Design review of a nanobody against molybdopterin synthase sulfur carrier subunit

Target, the molybdopterin synthase sulfur carrier subunit from Pseudomonadota: MDTAVKENAQQSGITVRVRFIGDLPAITGQRTRTVNLPKGATVASLFESLTQTYGKDFSLRLFSRPGKLHHTIFIFVDGEDYNERDGLAAKLGESSEVELLMLPVICGG

Starting nanobody: DVQLVESGGGLVQPGGSLRLSCAYSGSDSIIFIIDWYRQAPGKERELVAGIDFLGAFYADSTNYADSVKGRFTISRDSAKNTVYLQMNSLKPEDTAVYYCNADGLAGRKLRNYWGQGTQVTVSS

A model of the two together, with the target as the first chain:
């Protein structure tokens, strides 16, 4: 416990509940995941954590290049599409709900 | 907008079977998930079974509450825009109103939809 260089920092972090929608559950193996992040974390911070959890294949499915999402990816923070202005820089609240949607690939279309 | 219509409820003896249907309709929306919930008197609404509508590279994914695993089966008929819940080996504790729930995308907005529910009563 001692020099736990600030369990307060970890206790004062944020909890983000992520829902995986569309084709994402097939990639992640789960519908939801809870992610703990530092205060001030952004959507980009969340994706860094998810990439650590699910590996490079996850990142390659979502990003066409560093910092740029494929057009098939939708992000909602607390029910609002934040991809219009702040995008990946959008800040997350203390107890945010984030929905990540990958449009399903329709054969023949 | 998306509309969900449940049917197939009724009165059945313990050990019996019922098949519930959830017909989904609506223009310009993409449905990703259909879940069945149930709510017994005096209890909170609980997830029973769900199906994720996946794309061409994946089979649809299903999930079940522990209390119904092995007895209930969720399935989809895309041609009829209907999801089914086959309920076998019914028990009195399965008595509840069963609700269909859908998650979908309309434009750039996620929407969640509920049906009106269908009553299932398991009684000797």
């Amino acid at each position: 416990m001692d020099t736990a260089v600030k369990e307060n920092a970890q206790q004062s972090g944020i909890t983000v509940r992520v829902r995986f929608i569309g084709d994402l559950p097939a990639i992640t193996g789960q519908r939801t995941r809870t992610v703990n992040l530092p205060k001030g974390a952004t959507v980009a911070s969340l994706f860094e954590s998810l990439t650590q959890t699910y590996g490079k294949d996850f990142s390659l499915r979502l990003f066409s290049r560093p910092g740029k999402l494929h057009h098939t990816i939708f992000i909602f923070v607390d029910g609002e599409d934040y991809n219009e202005r702040d995008g990946l820089a959008a800040k997350l609240g203390e107890s945010s709900e984030v929905e990540l949607l990958m449009l399903p690939v329709i054969c023949g279309g | 907008d998306v509309q969900l219509v449940e049917s197939g409820g009724g009165l059945v003896q313990p050990g019996g079977s019922l098949r519930l249907s959830c017909a989904y309709s609506g223009s310009d929306s993409i449905i990703f998930i259909i879940d069945w919930y149930r709510q017994a008197p005096g209890k909170e609404r609980e997830l029973v079974a769900g199906i994720d509508f996946l794309g061409a590279f994946y089979a649809d994914s299903t999930n079940y509450a522990d209390s119904v695993k092995g007895r209930f089966t969720i399935s989809r008929d895309s041609a009829k825009n209907t999801v089914y819940l086959q309920m076998n080996s019914l028990k009195p504790e399965d008595t509840a109103v069963y609700y269909c729930n859908a998650d979908g995308l309309a434009g750039r907005k996620l929407r969640n939809y509920w049906g009106q529910g269908t009553q299932v009563t398991v009684s000797s």

The site centred on a hydrophobic patch of target residues Ile21, Phe74, Phe76, Leu101, Leu103 and Pro104, covered at first by binder Phe32 in CDR1 and Leu105 and Leu110 in CDR3. Around it, salt bridges joined binder Asp35 and Asp52 to target Arg31, binder Asp103 to target Arg19, and binder Arg108 to target Asp81. CDR2 lay alongside target Asp23.

All structures and binding effects described here were computed, and none was measured. Numbering runs sequentially along each chain, without an antibody scheme, and every swap was in the binder.

Asp52→Ser + Gly55→Glu + Arg108→Val was expected to reduce affinity sharply relative to the starting design. It removed the side chains that paired with target Arg31 and Asp81, a plausible cost at a site ringed by charges. The variant could not be placed reliably on the target, so its contacts were unknown.

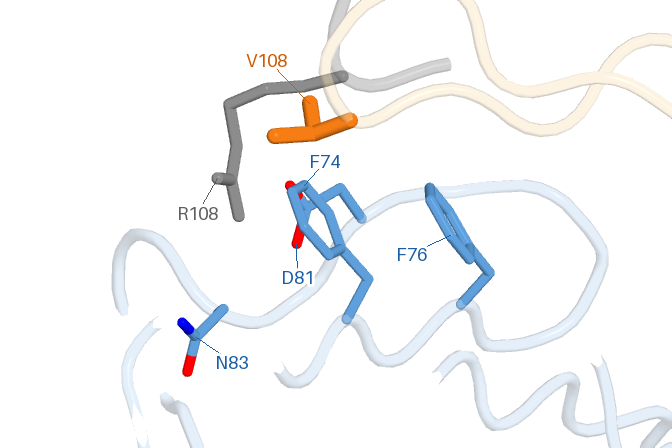
Arg108→Val laid onto the earlier pose near target Phe74, Phe76 and Asp81, with the old side chain gray, the new one orange and target residues blue. Each close-up shows one of several predicted models, with close polar atoms joined by dashes; a bond that most other predictions lack is treated as absent in the text.

For Ile51→Leu + Phe53→Tyr + Gly55→Thr in CDR2, the predicted effect was strongly negative, again without a dependable pose. Binder Ile51 and Phe53 had only grazed the target, whereas the Gly55 backbone had hydrogen-bonded to target Asp23. A branched threonine may have distorted that turn, though the swaps could not be separated.

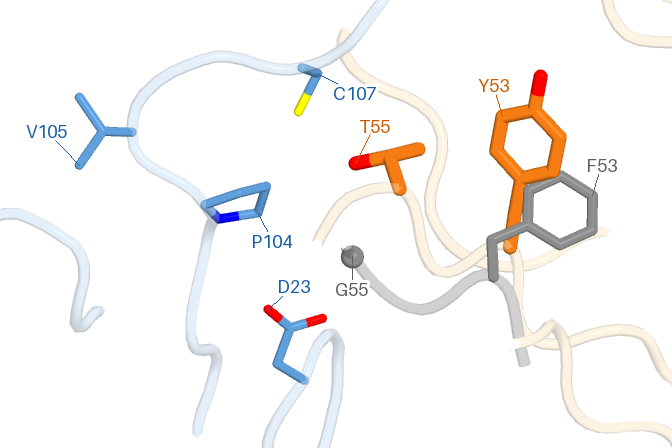
Gly55→Thr and Phe53→Tyr near target Asp23, Pro104 and Val105.

Asp52→Glu + Tyr58→Arg + Asp103→Ser was also expected to reduce affinity greatly, and yielded no trustworthy complex. Binder Tyr58 had hydrogen-bonded to target Arg61, which an arginine might repel. The other swaps lengthened the partner of target Arg31 and removed the charge facing target Arg19.

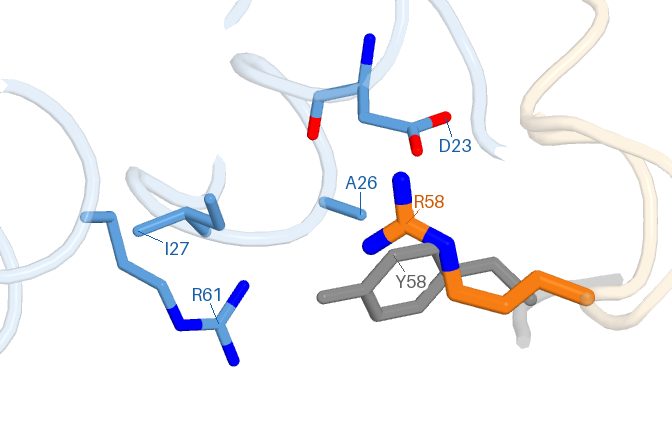
Tyr58→Arg laid onto the earlier pose near target Asp23, Ala26 and Arg61.

Ala56→Ser alone had a negative predicted effect. The alanine had made a backbone hydrogen bond with target Val105 and rested against Cys107; in a shifted pose, the serine bonded to target Asp23 instead. Binder Ile33 and Asp35 lost their hold on target Arg31, which may have helped outweigh the new bonds.

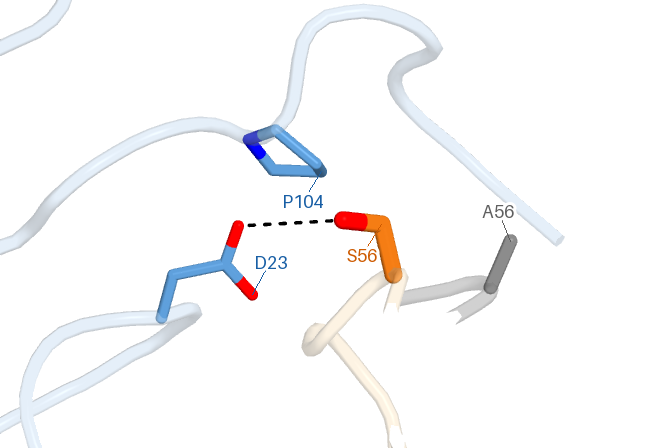
Ala56→Ser near target Asp23 and Pro104, with the old binder laid onto the new pose.

With Ile34→Met + Leu105→Ile + Leu110→Tyr, the predicted effect was strongly negative, leaving the starting design as the running best. Binder position 34 made no lasting contact either way. Ile105 traded target Phe74 and Leu101 for Phe76, and the tyrosine added target Gly79 and Leu101. However, the pose moved and binder Gly55 lost its bond to target Asp23, so broader CDR3 packing may have come at the other loops' expense.

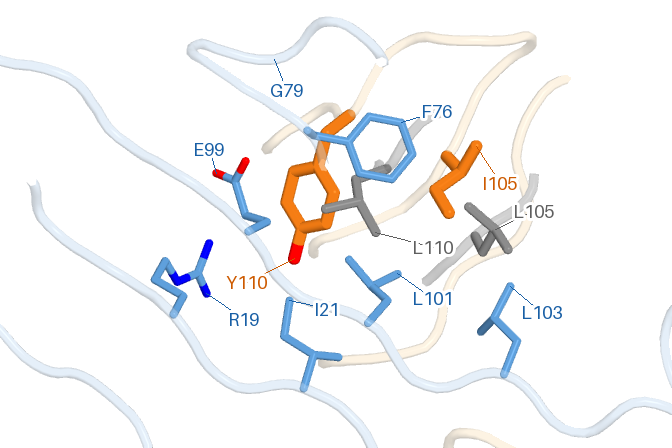
Leu110→Tyr and Leu105→Ile near target Ile21, Phe76, Gly79 and Leu101.

Gly55→Ala was expected to enhance affinity, and this variant became the running best. The alanine lay against target Gly22 in place of the backbone bond to Asp23. As the pose shifted, binder Ile33 reached target Ile21, binder Leu54 reached target Leu101, and binder Asp52 bonded to the backbone of target Gly22. This seating apparently more than repaid losses such as the salt bridge from binder Asp35 to target Arg31.

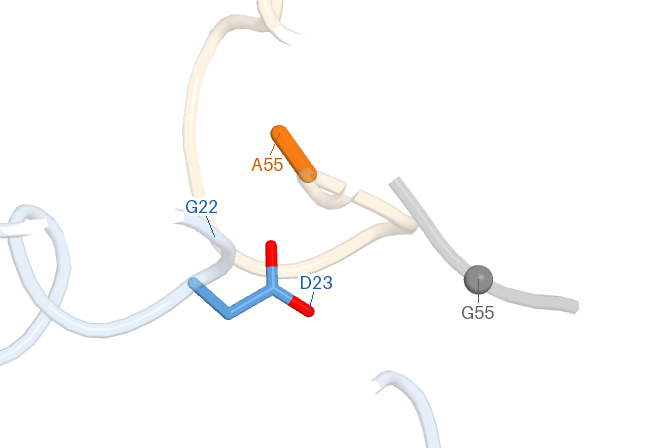
Gly55→Ala near target Gly22 and Asp23, with the old binder laid onto the new pose.

Leu54→Ser + Ala56→Val + Ala59→Ile had a large negative predicted effect. Binder Leu54 had covered target Leu101, Leu103 and Pro104, whereas the serine turned to target Asp23. Binder Val56 kept a backbone bond to that aspartate, and binder Ile59 lost steady contact. Salt bridges to target Arg31 returned in the altered pose, but seemingly could not replace the lost packing.

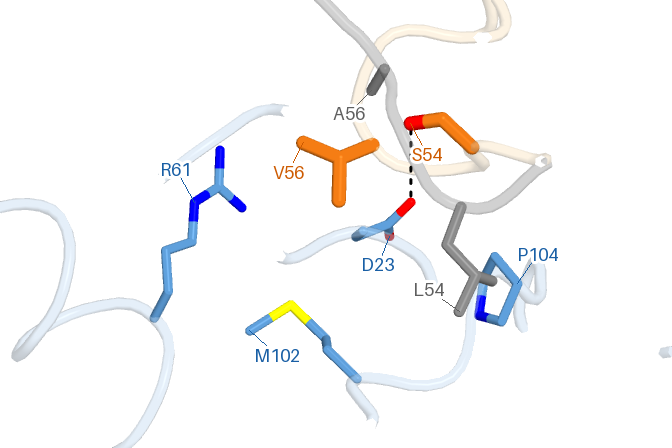
Leu54→Ser and Ala56→Val near target Asp23 and Pro104, with the old binder laid onto the new pose.

Lys109→Arg left predicted affinity essentially unchanged and was not kept. The lysine had brushed target Phe76 and Gly79, while the arginine formed a salt bridge with target Glu80. Water competes for charges at an interface edge, which may explain the lack of gain.

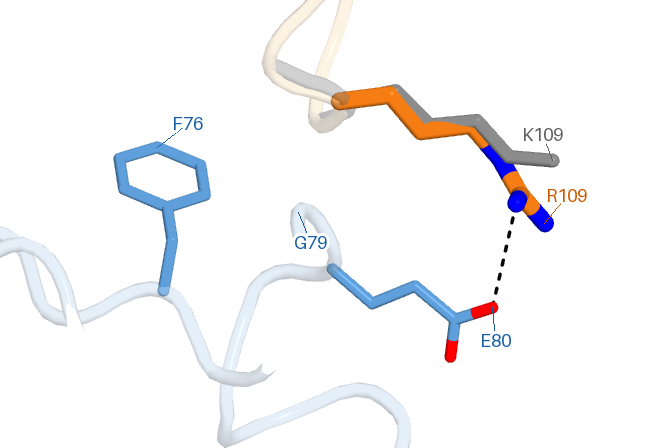
Lys109→Arg near target Phe76, Gly79 and Glu80.

Ile33→Val + Leu54→Val + Asp103→Gly was expected to reduce affinity steeply. Both shorter valines gave up close packing on the hydrophobic patch, the glycine abolished the salt bridge to target Arg19, and the pose moved. Any of these losses could have mattered, and added packing by binder Leu105 did not offset them.

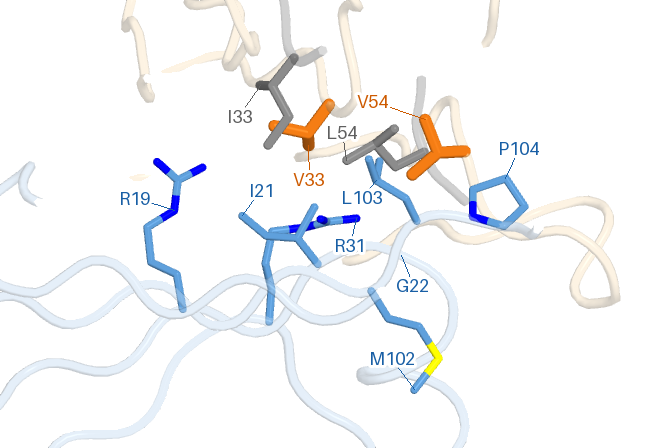
Leu54→Val and Ile33→Val near target Ile21, Gly22, Arg31 and Pro104.

The predicted effect of Leu110→Tyr alone was neutral, so the running best stood. The tyrosine retained the leucine's contacts, extended to target Ile21 and Leu101, and hydrogen-bonded to target Arg19. There was evidently room for a ring, but the contacts did not explain why it brought no benefit.

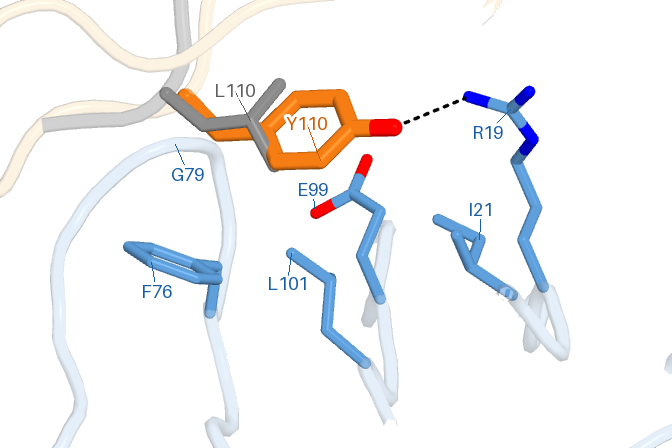
Leu110→Tyr near target Arg19, Ile21, Phe76 and Leu101.

Phe32→Val + Leu105→Ile + Lys109→Arg had a positive predicted effect, and all three swaps were carried forward. The valine surrendered most of the phenylalanine's contact with target Ile21 and Leu101, while the isoleucine added target Leu101 to Phe76 and binder Leu54 reached target Ile21. Binder Arg109 only skimmed the surface, though its neighbour Arg108 gained contact with target Glu84. Removing the ring may have let the aliphatic side chains fit better, but no single swap could be credited.

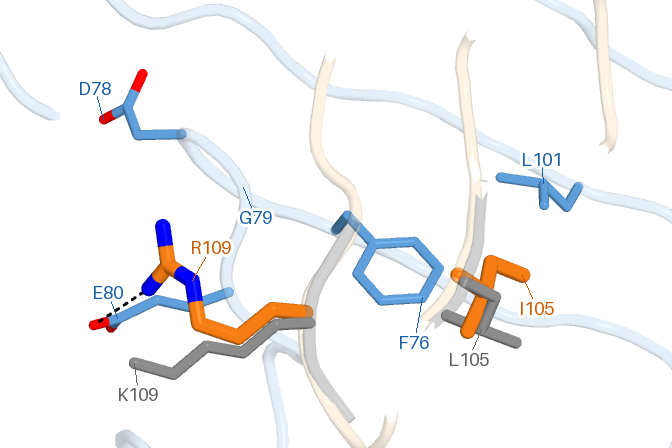
Lys109→Arg and Leu105→Ile near target Phe76, Glu80 and Leu101.

On this background, Ala56→Ser made no appreciable difference to predicted affinity and was set aside. The serine turned a glancing contact with target Asp23 into backbone and side-chain hydrogen bonds, while binder Tyr58 lost its packing there, perhaps an even trade. The same swap had been unfavorable in the starting design, so its effect depended on its surroundings.

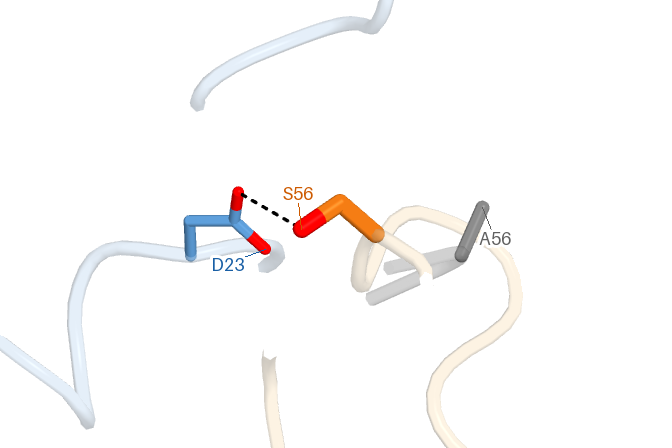
Ala56→Ser beside target Asp23.

Leu110→Thr was expected to reduce affinity greatly. The threonine still touched target Phe76 and Glu99, kept the backbone bond with Gly79 and even added a hydrogen bond to Glu99, so the contacts alone did not explain the drop. A smaller, more polar side chain probably buried the hydrophobic patch less well than leucine or tyrosine.

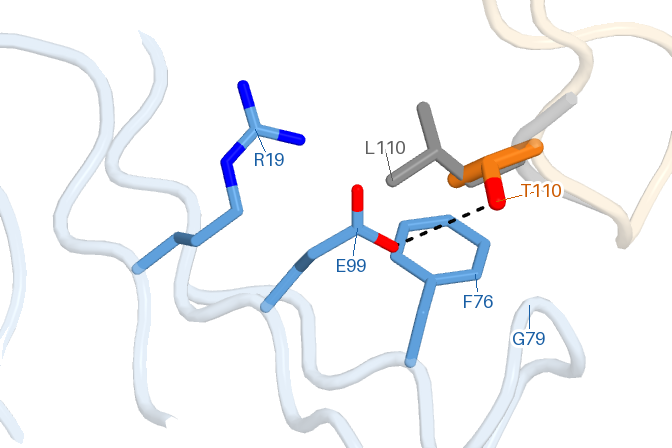
Leu110→Thr near target Phe76, Gly79 and Glu99.

Ala56→Ser + Tyr58→Pro + Leu110→Tyr was expected to enhance affinity and became the running best. The serine hydrogen-bonded to target Asp23, the proline gave up the old ring's contact with that residue, and binder Tyr110 extended the packing to target Ile21, Gly79 and Leu101. Since neither the serine nor the tyrosine had helped alone, the gain may have come from their combination or from proline stiffening CDR2.

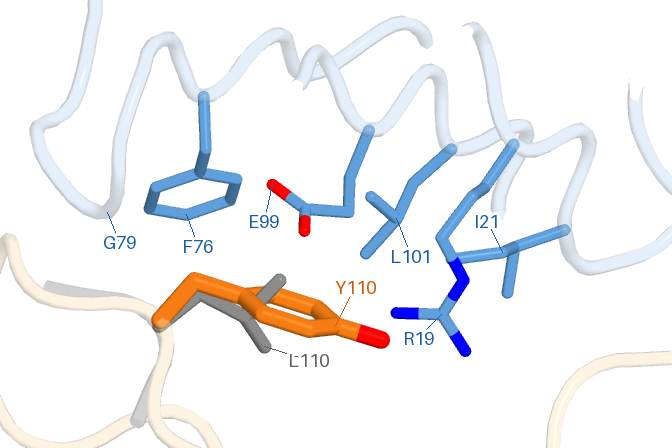
Leu110→Tyr near target Ile21, Phe76, Gly79, Glu99 and Leu101.

For Ala55→Gly + Ser56→Asp + Arg108→Trp, the predicted effect was strongly negative. Binder Asp56 put a like charge beside target Asp23, where serine had hydrogen-bonded. The tryptophan kept the backbone bond with target Asp81 but lost the salt bridges to Asp81 and Glu84. Both swaps probably suited these acidic surfaces poorly.

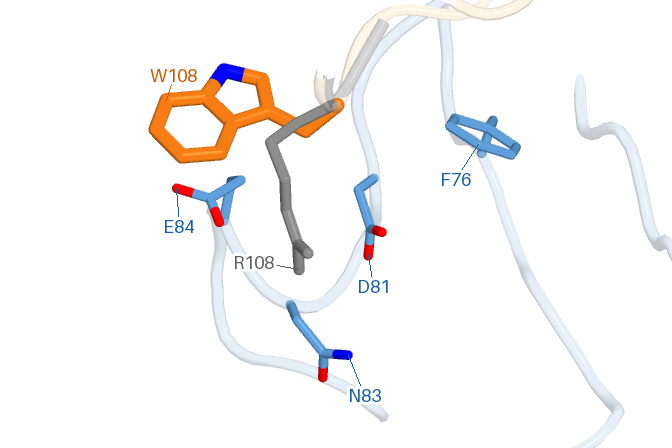
Arg108→Trp near target Phe76, Asp81 and Glu84.

Ser56→Asn + Arg108→Pro + Tyr110→Gln was expected to reduce affinity severely, and no reliable pose emerged. Proline lacks both the charge and the backbone NH of arginine, so it may have broken the pairing with target Asp81. Glutamine was probably a poor substitute for a ring over target Ile21, Phe76 and Leu101.

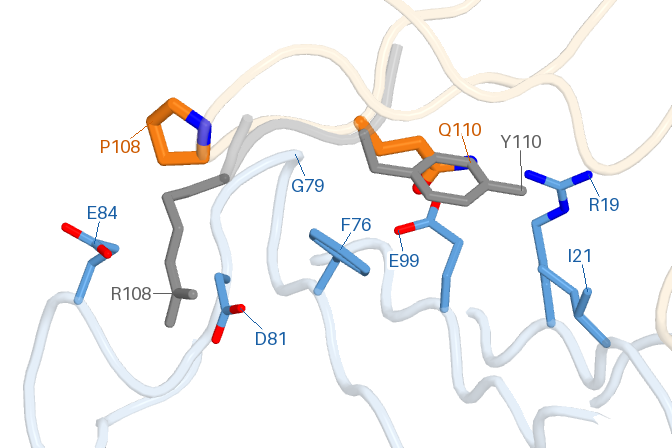
Tyr110→Gln and Arg108→Pro laid onto the earlier pose near target Ile21, Phe76, Asp81 and Glu84.

Ala55→Thr had a negative predicted effect and was not adopted. The alanine had by then only lightly touched target Gly22 and Asp23. The threonine hydrogen-bonded to the latter, but binder Leu54 came away from target Leu101 and Pro104, suggesting that the larger side chain gained a polar contact at the cost of more valuable packing.

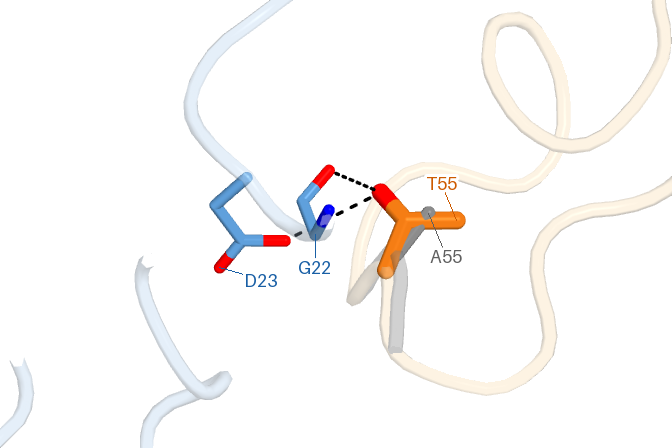
Ala55→Thr near target Gly22 and Asp23.

The best design overall carried Phe32→Val + Gly55→Ala + Ala56→Ser + Tyr58→Pro + Leu105→Ile + Lys109→Arg + Leu110→Tyr. Together these swaps were expected to enhance affinity greatly over the start, and the interface was modelled with confidence.

Final nanobody: DVQLVESGGGLVQPGGSLRLSCAYSGSDSIIVIIDWYRQAPGKERELVAGIDFLASFPADSTNYADSVKGRFTISRDSAKNTVYLQMNSLKPEDTAVYYCNADGIAGRRYRNYWGQGTQVTVSS

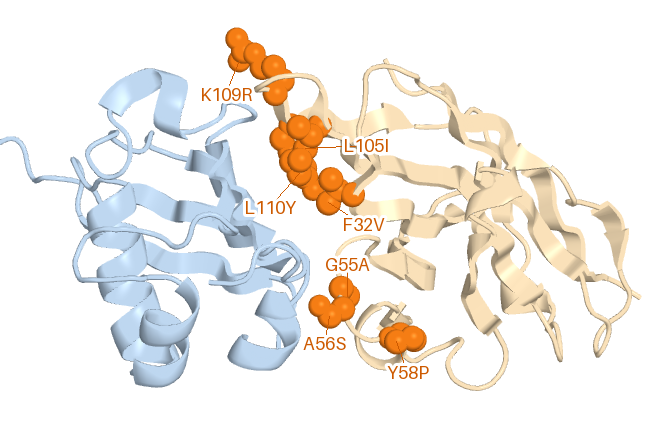
The whole final complex, with the target pale blue, the binder pale orange and side chains that differ from the start as orange spheres.

The predictions favored a binder that covered target Ile21, Phe76, Leu101, Leu103 and Pro104 with substantial hydrophobic side chains. The clearest case was binder position 110, where leucine or tyrosine served and threonine did not. Binder Val32, Ile33, Leu54 and Ile105 completed the cover, though these positions were changed only in groups. Near target Gly22 and Asp23, small binder residues were preferred: alanine at 55 and, in company with Pro58 and Tyr110, serine at 56.

Around the patch, the favored designs kept complementary charges, with binder Asp52 facing target Arg31, binder Asp103 facing target Arg19, and binder Arg108 facing target Asp81 and Glu84. Backbone bonds from binder positions 108 and 110 also tied CDR3 to target Asp81 and Gly79. The predictions argued against removing those charges, placing an acid beside target Asp23, or shrinking binder positions 54 and 110, and against trading hydrophobic cover for an extra hydrogen bond.